Designing a minibinder against a Mycobacterium avium DUF2397 protein

The target was a DUF2397 family protein from Mycobacterium avium, or possibly one domain of it. Its binding site was a long, mostly helical surface mixing hydrophobic, polar and charged side chains.

Target sequence: MKLGDTSVAELPDDARRALTYLVVPESDEYIAIMAVLESSPSDLTPAEVTAALRDRGTDLDARVVEVRLEKLREWAVVSARSDQTHVRRVQDLLRRNFRYTATRHGRQVQRFYETVLADTTVMREIPLQSLNAVVSALEALAGADAPPDQQWARARVNEVFIAQDNLDASLVGAEDTLMGLADRFDLDDAHTAELKSLLVNYARRVAIELDRGSDRAAIALRALTPRFTERERPGEWCK

The starting binder had 67 residues and laid two helices against that surface.

Starting sequence: MSKKEIKEEIKELGDEFLKAYKELIEILIEWYAKVTGMDYEDAKEIFKKFYESYDRFKRIFEILEKL

Co-folded model of the target and the binder:
Amino acid sequence: MKLGDTSVAELPDDARRALTYLVVPESDEYIAIMAVLESSPSDLTPAEVTAALRDRGTDLDARVVEVRLEKLREWAVVSARSDQTHVRRVQDLLRRNFRYTATRHGRQVQRFYETVLADTTVMREIPLQSLNAVVSALEALAGADAPPDQQWARARVNEVFIAQDNLDASLVGAEDTLMGLADRFDLDDAHTAELKSLLVNYARRVAIELDRGSDRAAIALRALTPRFTERERPGEWCK
Amino acid sequence: MSKKEIKEEIKELGDEFLKAYKELIEILIEWYAKVTGMDYEDAKEIFKKFYESYDRFKRIFEILEKL
């Protein structure tokens, strides 16, 4: 019997399956269930999950929730415990009594979705908030009747640095999560194609908003420094 | 969309995003230098953390492309 070799082979399989719930057709339902489990301090029955989903605006039939929880268990992102062992009872009744919790892998994948992929109000606004603060400061400078003092400018820049620190912390977390996924998962199958599509859609939205903010900032800067790159062509300024 | 097409789209999008982000950093540095009266190179040093975030975005897109 060979020692040690078997444990290494088992970890990649569980890690590879943990991404599946993000990329299947029913991913929105699985993601909602995982959000409930990840945020819960205790394990939950299917009925408790169904009620929590309804409280969050997701109306799923309890029988569907049971099926989804079993798929999540098959994908190693959820574990299940039975409250009682009445093996002669109908299987449906036994599953209704199961209590479910997110596994370590399940929590890792759900946090990756929430911090990197999801369009949540918090995650959506963190990278854009630092940009919006600077653009707003530049627009205010451009619109002022008299130039703001240096103390005002320093306050605006300090707000930008604070927002930048928050952005960098989010990027560190995202990088660590992605490296962990790349180390643990074979991401060459169809499931990884859907994950990549979600990331592309997120990155596209951020790039559009960044481009708009950059354009607005450039306009504001030109208004502040009209002589910075003044041209010699006489018609440029509407003379 | 095939795996090859997705990888190419991630690369193109990452390049566009990084270009826009770098342009914003340069606008911020220019604005700060003008408002404070500081030399551009001195102002650029103050914004060094923004270039560190640029590099981190770049690494994230590189990991996504390889996934």

All structures and effects on binding described here were computed, not measured. Each variant was made from the best design so far, called the reference, and compared with it. Residues numbered up to 67 are the binder's, and all higher numbers are the target's.

When the binder was given R56S/I63L, it was predicted to bind less strongly than the starting design. R56 had formed salt bridges with target D168 and E175 while lying against L171 and V172, and I63 had touched L178 and M179. The variant could not be placed reliably. Serine has neither arginine's reach nor its charge, a plausible cost beside acidic residues, though I63L may have contributed.

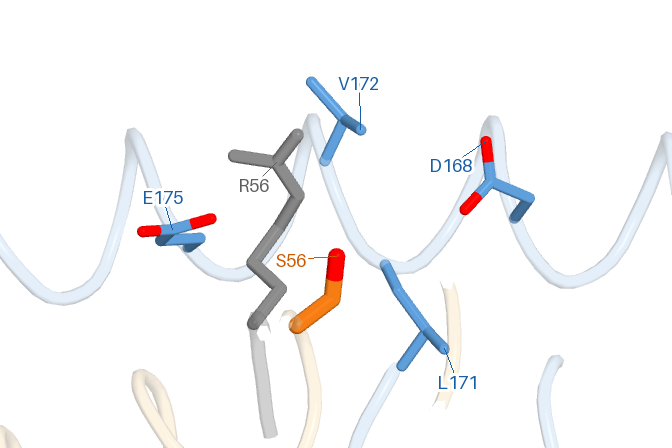
R56S beside target D168, L171, V172 and E175, with the old side chain in gray, the new one in orange and target residues in blue. Each close-up shows one of several predicted models, with close polar atoms joined by dashes; some don't hold up in repeat predictions, and the text doesn't count them.

E9M/I27F/F50S was a large predicted regression from the reference. E9 had paired with target R204, I27 had rested on L221, and F50 had covered V160, F161 and Q164. No dependable structure emerged. Losing a salt bridge, adding bulk at position 27 and trading an aromatic ring for a small polar group could each have hurt.

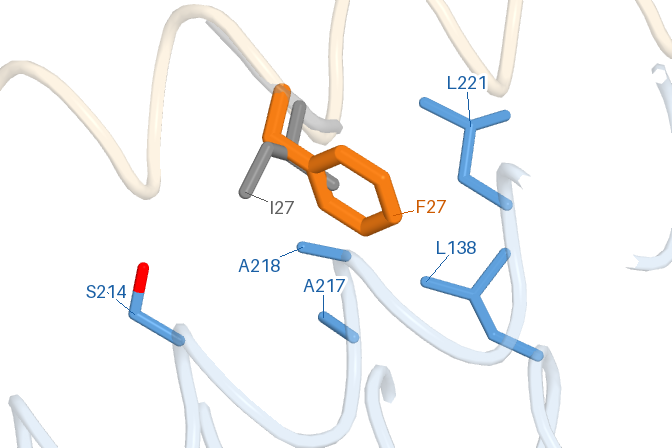
I27F near target L138, A217, A218 and L221, with the variant laid onto the earlier design's pose.

With F17M/V35T, the modelled complex stayed about as strong as before. M17 met target V206, A207 and L210 as phenylalanine had, and T35 kept valine's contact with A153. Elsewhere, K49 gained a backbone hydrogen bond to Q164. Flexible methionine and valine-shaped threonine seemed adequate stand-ins, but neither was carried forward.

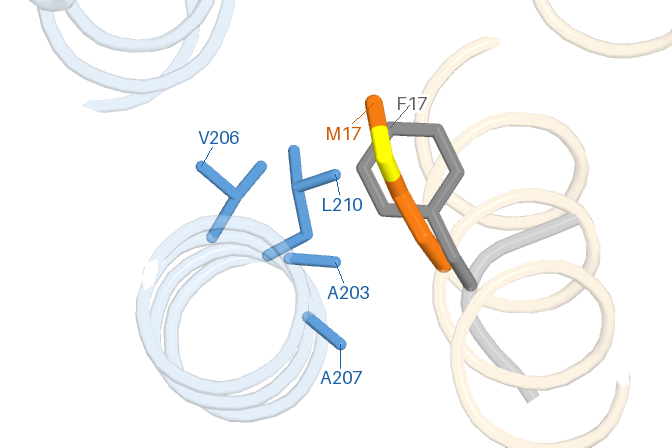
F17M among target A203, V206, A207 and L210.

Edited by F17M/E23D/R59P, the binder was expected to bind far less strongly. E23 had made no steady target contact, whereas R59 had formed a salt bridge with target E175. The new arrangement was uncertain, but F17M had just been tolerated, making proline the likeliest culprit. It removes the charge and also lacks the backbone NH that a helix uses for hydrogen bonding.

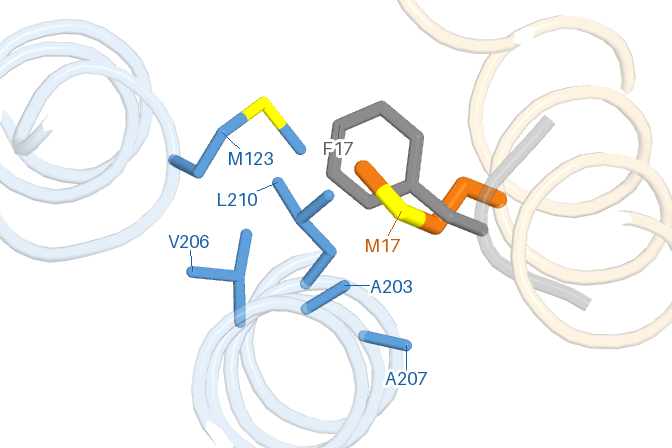
F17M with target M123, A203, V206, A207 and L210.

I10V/F47L brought essentially no predicted change from the reference. The smaller side chains kept their target partners, V200 for position 10 and F161 for position 47, perhaps because both remained hydrophobic. Y21 and Y32 gained packing, while hydrogen bonds to target Q164 and Q150 disappeared. The starting design remained the reference.

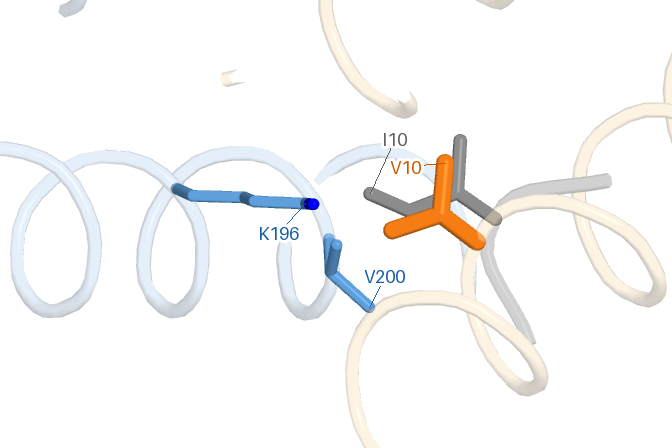
I10V next to target K196 and V200.

Owing to I10F/Y21R, the computed complex weakened. I10 had sat against target V200, and Y21 had combined a hydrogen bond to Q164 with packing on L210. Phenylalanine may have been too bulky, or arginine a poor neighbor for leucine, but without a trustworthy pose the cause stayed open.

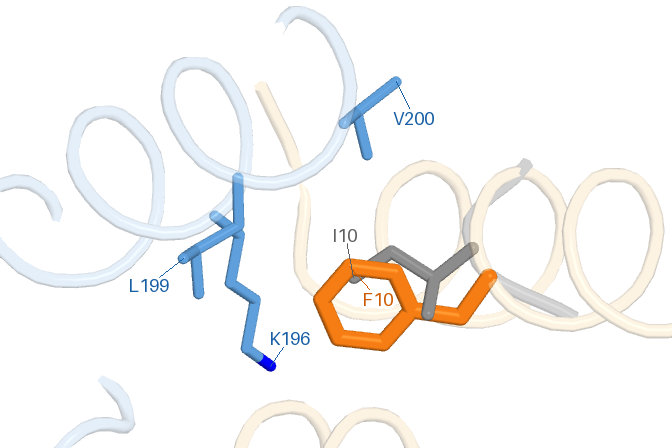
I10F near target K196, L199 and V200, with the variant laid onto the earlier design's pose.

When the binder took on A20N/I27N, it was predicted to bind more strongly. A20 had touched target L210 and I27 had touched L221. The binder now shifted, leaving N20 grazing S214 and N27 against F228. Toward the start of the first helix, K3 reached target V200, and I6 and I10 reached R204. The asparagines' own contacts hardly explained the gain, which may have come from the repositioning. This variant became the reference.

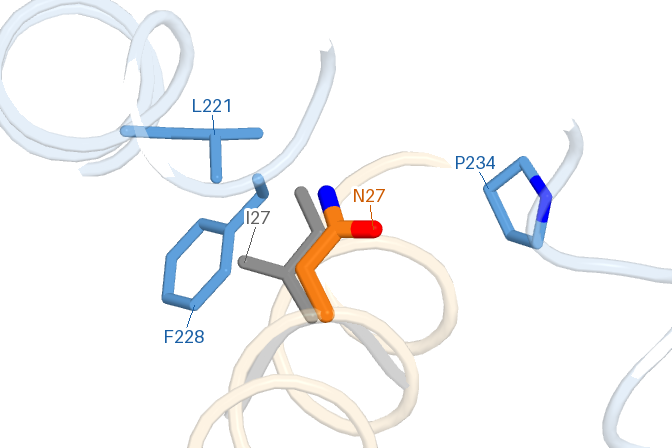
I27N near target L221, F228 and P234, with the old binder laid onto the new pose.

V35L/R59L was a predicted step back from that reference. The pose moved, and L35 kept target A153 but lost valine's contact with P148. L59 still touched E175 but could not form arginine's salt bridge. Leaving that acid beside a hydrophobic side chain may have been costly, although the two effects were not separated.

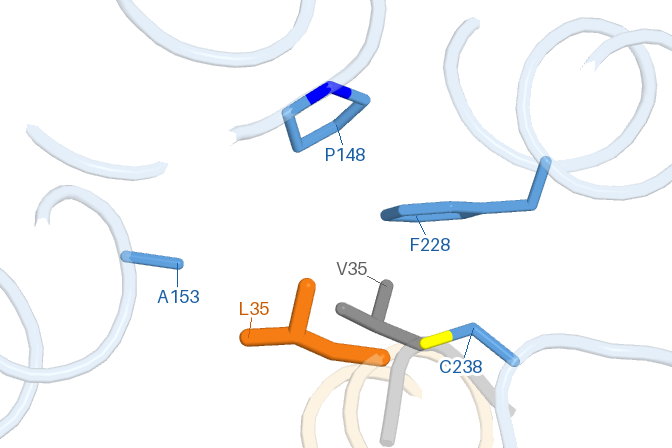
V35L near target P148, A153 and F228, with the old binder laid onto the new pose.

As a result of E30I/F50N/I60M, the modelled complex weakened greatly. E30 had only brushed target R231, but F50 had lain across V160, F161 and Q164, and I60 against L171, E175 and L178. The variant found no convincing placement. A polar replacement for F50 had again accompanied a large loss, suggesting that the ring mattered, though it was never changed alone.

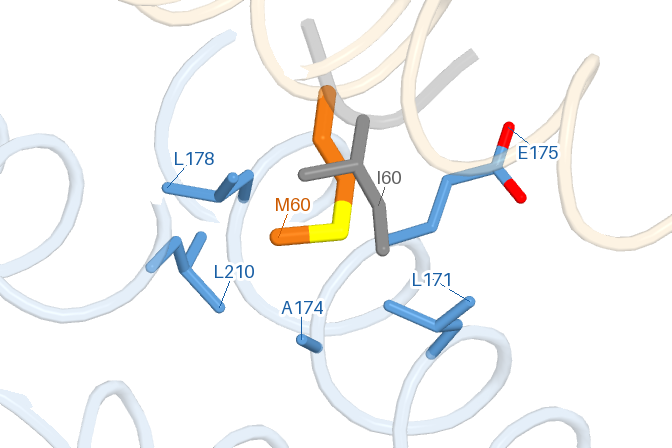
I60M among target L171, A174, E175, L178 and L210.

Carrying F17Y/W31I, the binder was expected to bind much less strongly. In the reference, F17 touched target L131 and S214, while W31 spanned L141, W152, V157 and F228. The new contacts could not be established. Isoleucine probably could not fill the space of tryptophan's broad ring system, and the added hydroxyl at position 17 may also have fitted poorly.

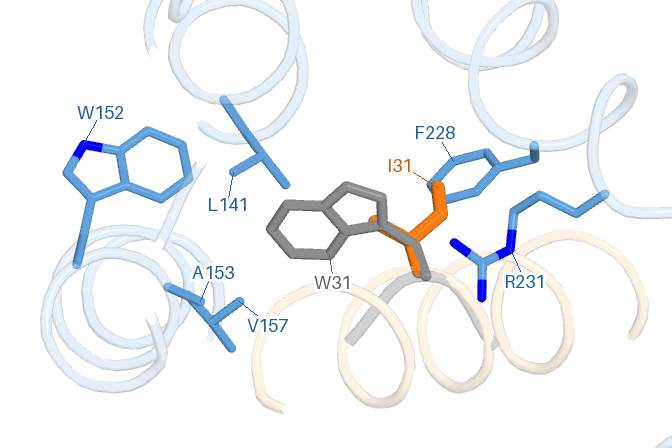
W31I near target L141, W152, V157 and F228, with the variant laid onto the earlier design's pose.

Y32E/F57I fell short of the reference in predicted binding. Y32 had hydrogen-bonded to target R154 and leaned on V157, whereas E32 held no steady contact, despite a charge that might have suited R154. I57 kept L171 but lost phenylalanine's reach to L167. The binder also shifted, and K3 and I6 left V200. Both rings seemed to supply packing that their replacements could not.

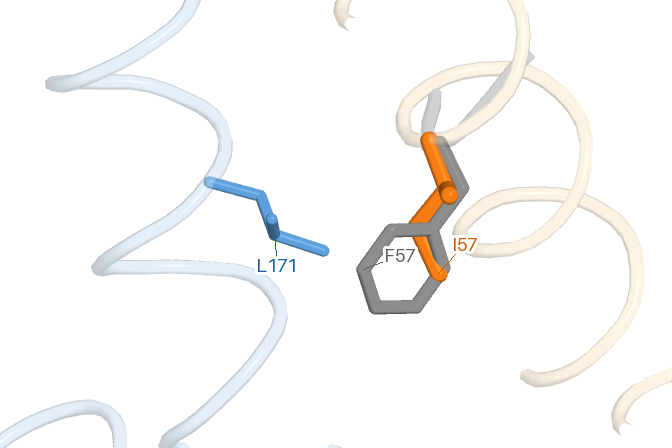
F57I beside target L171, with the old binder laid onto the new pose.

Owing to E30K/T36I, the computed complex strengthened. T36 had touched only target Q150, while I36 added a backbone hydrogen bond to it and reached R154. K30 had no steady partner, giving up a marginal contact with R231. Elsewhere, a salt bridge formed between E16 and target R222 as the one between E9 and R204 broke. Isoleucine's larger nonpolar surface offered a plausible explanation, though the charge reversal could also have mattered. Both substitutions entered the reference.

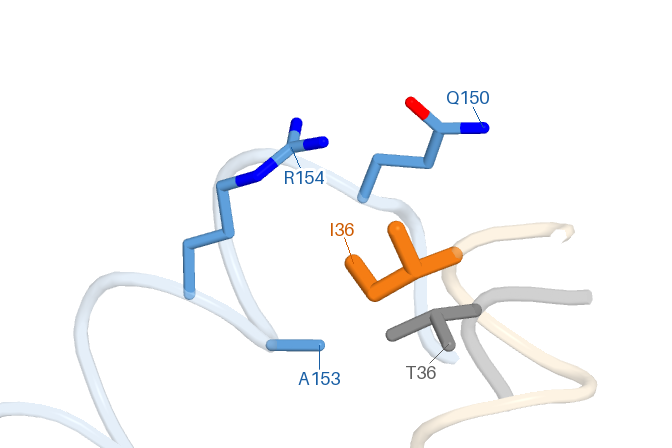
T36I beside target Q150, A153 and R154.

Once given L13M/F57N, the binder was predicted to bind far less strongly. L13 had rested against target D211, and F57 among L131, L167 and L171. No reliable pose was found. Asparagine is a poor match for a cluster of leucines, which fitted the earlier loss involving F57I, but L13M could not be ruled out.

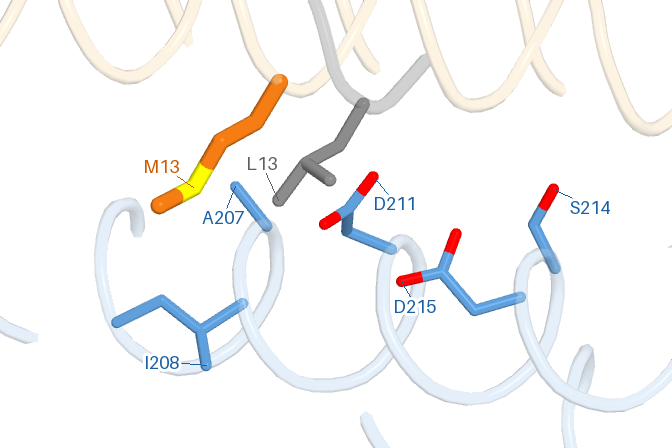
L13M near target A207, I208, D211 and S214.

I6K/L24A/L64F was a predicted improvement on the reference. K6 kept isoleucine's contact with target R204, added V200 and hydrogen-bonded to N201, showing how lysine can pack with its stem and bond with its tip. A24 touched A217 in place of leucine's L221, L224 and F228. F64 kept L178 and exchanged L210 for A203 and V206. The pose shifted, and E9 regained its salt bridge with R204. Less bulk in one place and more in another may have seated the helices better. All three were kept.

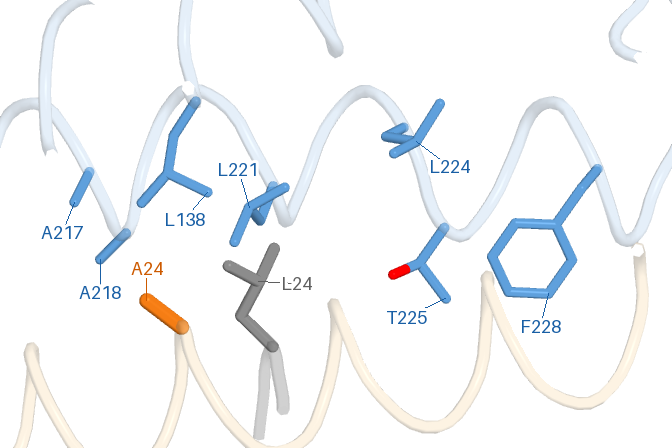
L24A among target A217, L221, L224 and F228.

Through K3I/E16S/S53T, the modelled complex grew stronger. I3 added target S197 to lysine's contact with V200. E16 had lain against D211, acid beside acid, whereas S16 hydrogen-bonded to it. T53 preserved serine's hydrogen bonds to Q164 and D168 and also packed against Q164, presumably through its extra methyl group. Nearby, F17 gained a backbone hydrogen bond to D211, and N20 a hydrogen bond to S214. Any of the three could have helped, and together they made the new reference.

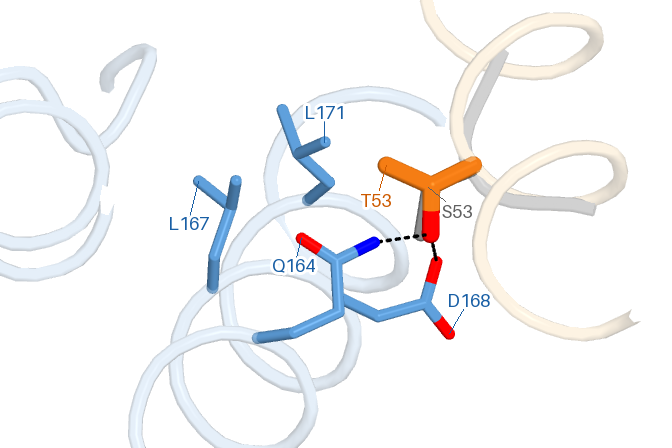
S53T beside target Q164, L167, D168 and L171.

With S16R/F17L/F47L introduced, the binder was expected to bind less strongly. R16 formed a salt bridge with target D211, but L17 kept only L210, losing D211 and S214, and L47 kept F161 but lost V157. The new charge pair apparently did not offset the lost contacts. F47L had been tolerated in the starting design, where the ring had no V157 contact to lose.

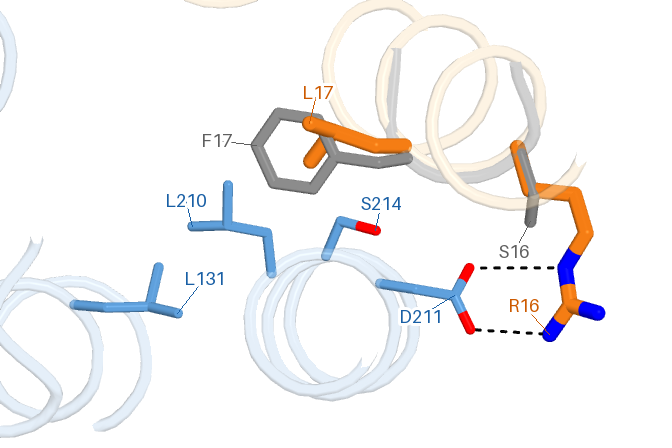
F17L and S16R near target L131, L210, D211 and S214.

F57Q/F64L was a predicted regression from the reference. Q57 retained target L171 but lost L167 and L210, while L64 retained L178 and A203 but lost V206. The binder's terminal L67 also traded L199 and V200 for A182. Removing both rings probably left this hydrophobic stretch less well covered.

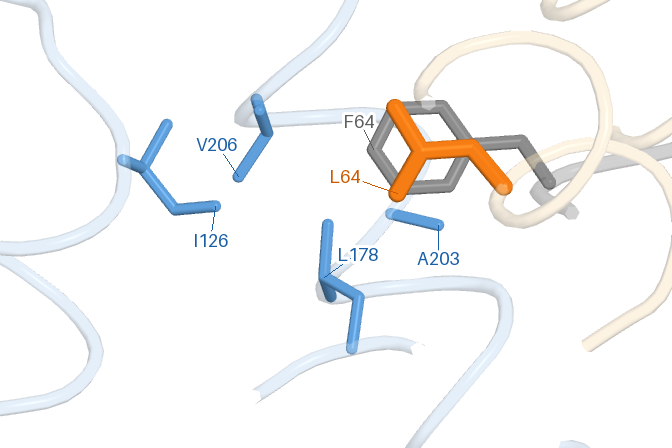
F64L among target I126, L178, A203 and V206.

Owing to N20A/I36T/T53G, the computed complex weakened. A20 lost the hydrogen bond to target S214, T36 lost the R154 contact and the backbone bond to Q150, and G53 merely skimmed Q164 and D168. The salt bridge between E23 and target R222 also disappeared. The thinner polar network could account for the decline, and glycine may also have loosened the helix.

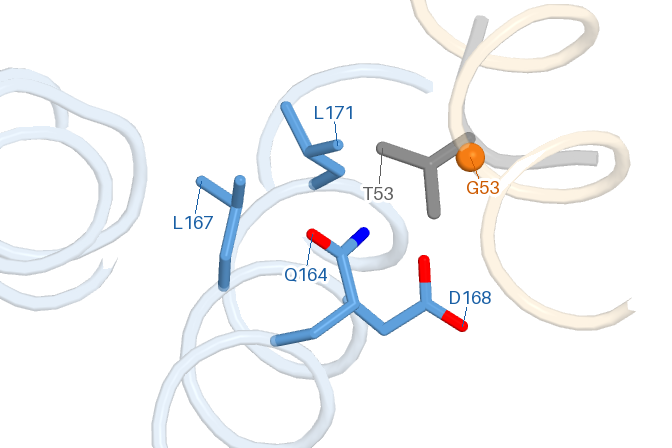
T53G beside target Q164, L167, D168 and L171.

The best design was therefore the one that accumulated A20N/I27N, E30K/T36I, I6K/L24A/L64F and K3I/E16S/S53T. It was predicted to bind far better than the start, with a confidently modelled interface.

Final sequence: MSIKEKKEEIKELGDSFLKNYKEAIENLIKWYAKVIGMDYEDAKEIFKKFYETYDRFKRIFEIFEKL

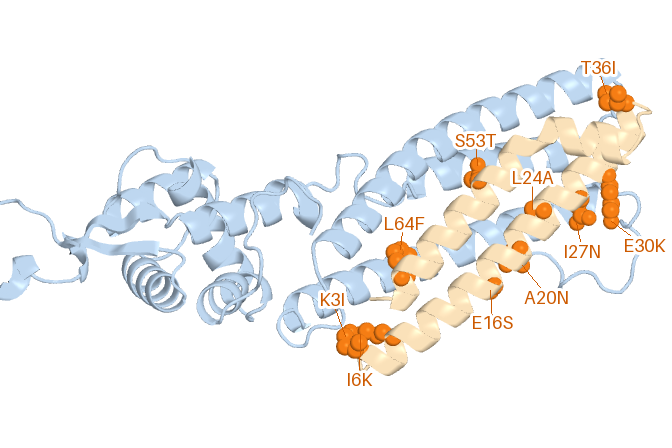
The whole final complex, with the target in pale blue, the binder in pale orange and side chains that differ from the start as orange spheres.

Against this target, the predictions favored large aromatic side chains along the hydrophobic surface. Binder W31 and Y32 covered the region around target L141, W152 and V157, F47 and F50 met F161, F17 met L210, F57 lay on L167 and L171, and F64 reached L178, A203 and V206. The favored combinations also included isoleucine at positions 3 and 36 and a small residue at 24.

Around that core, they favored matched polar partners: K6 for target N201, S16 for D211, N20 for S214, T53 for Q164 and D168, and arginines at 56 and 59 for the acidic patch around E175. Because substitutions came in groups, these individual preferences remained inferences. The predictions argued against polar residues at 50 or 57, shrinking W31, removing those arginines, and putting proline or glycine into the second helix.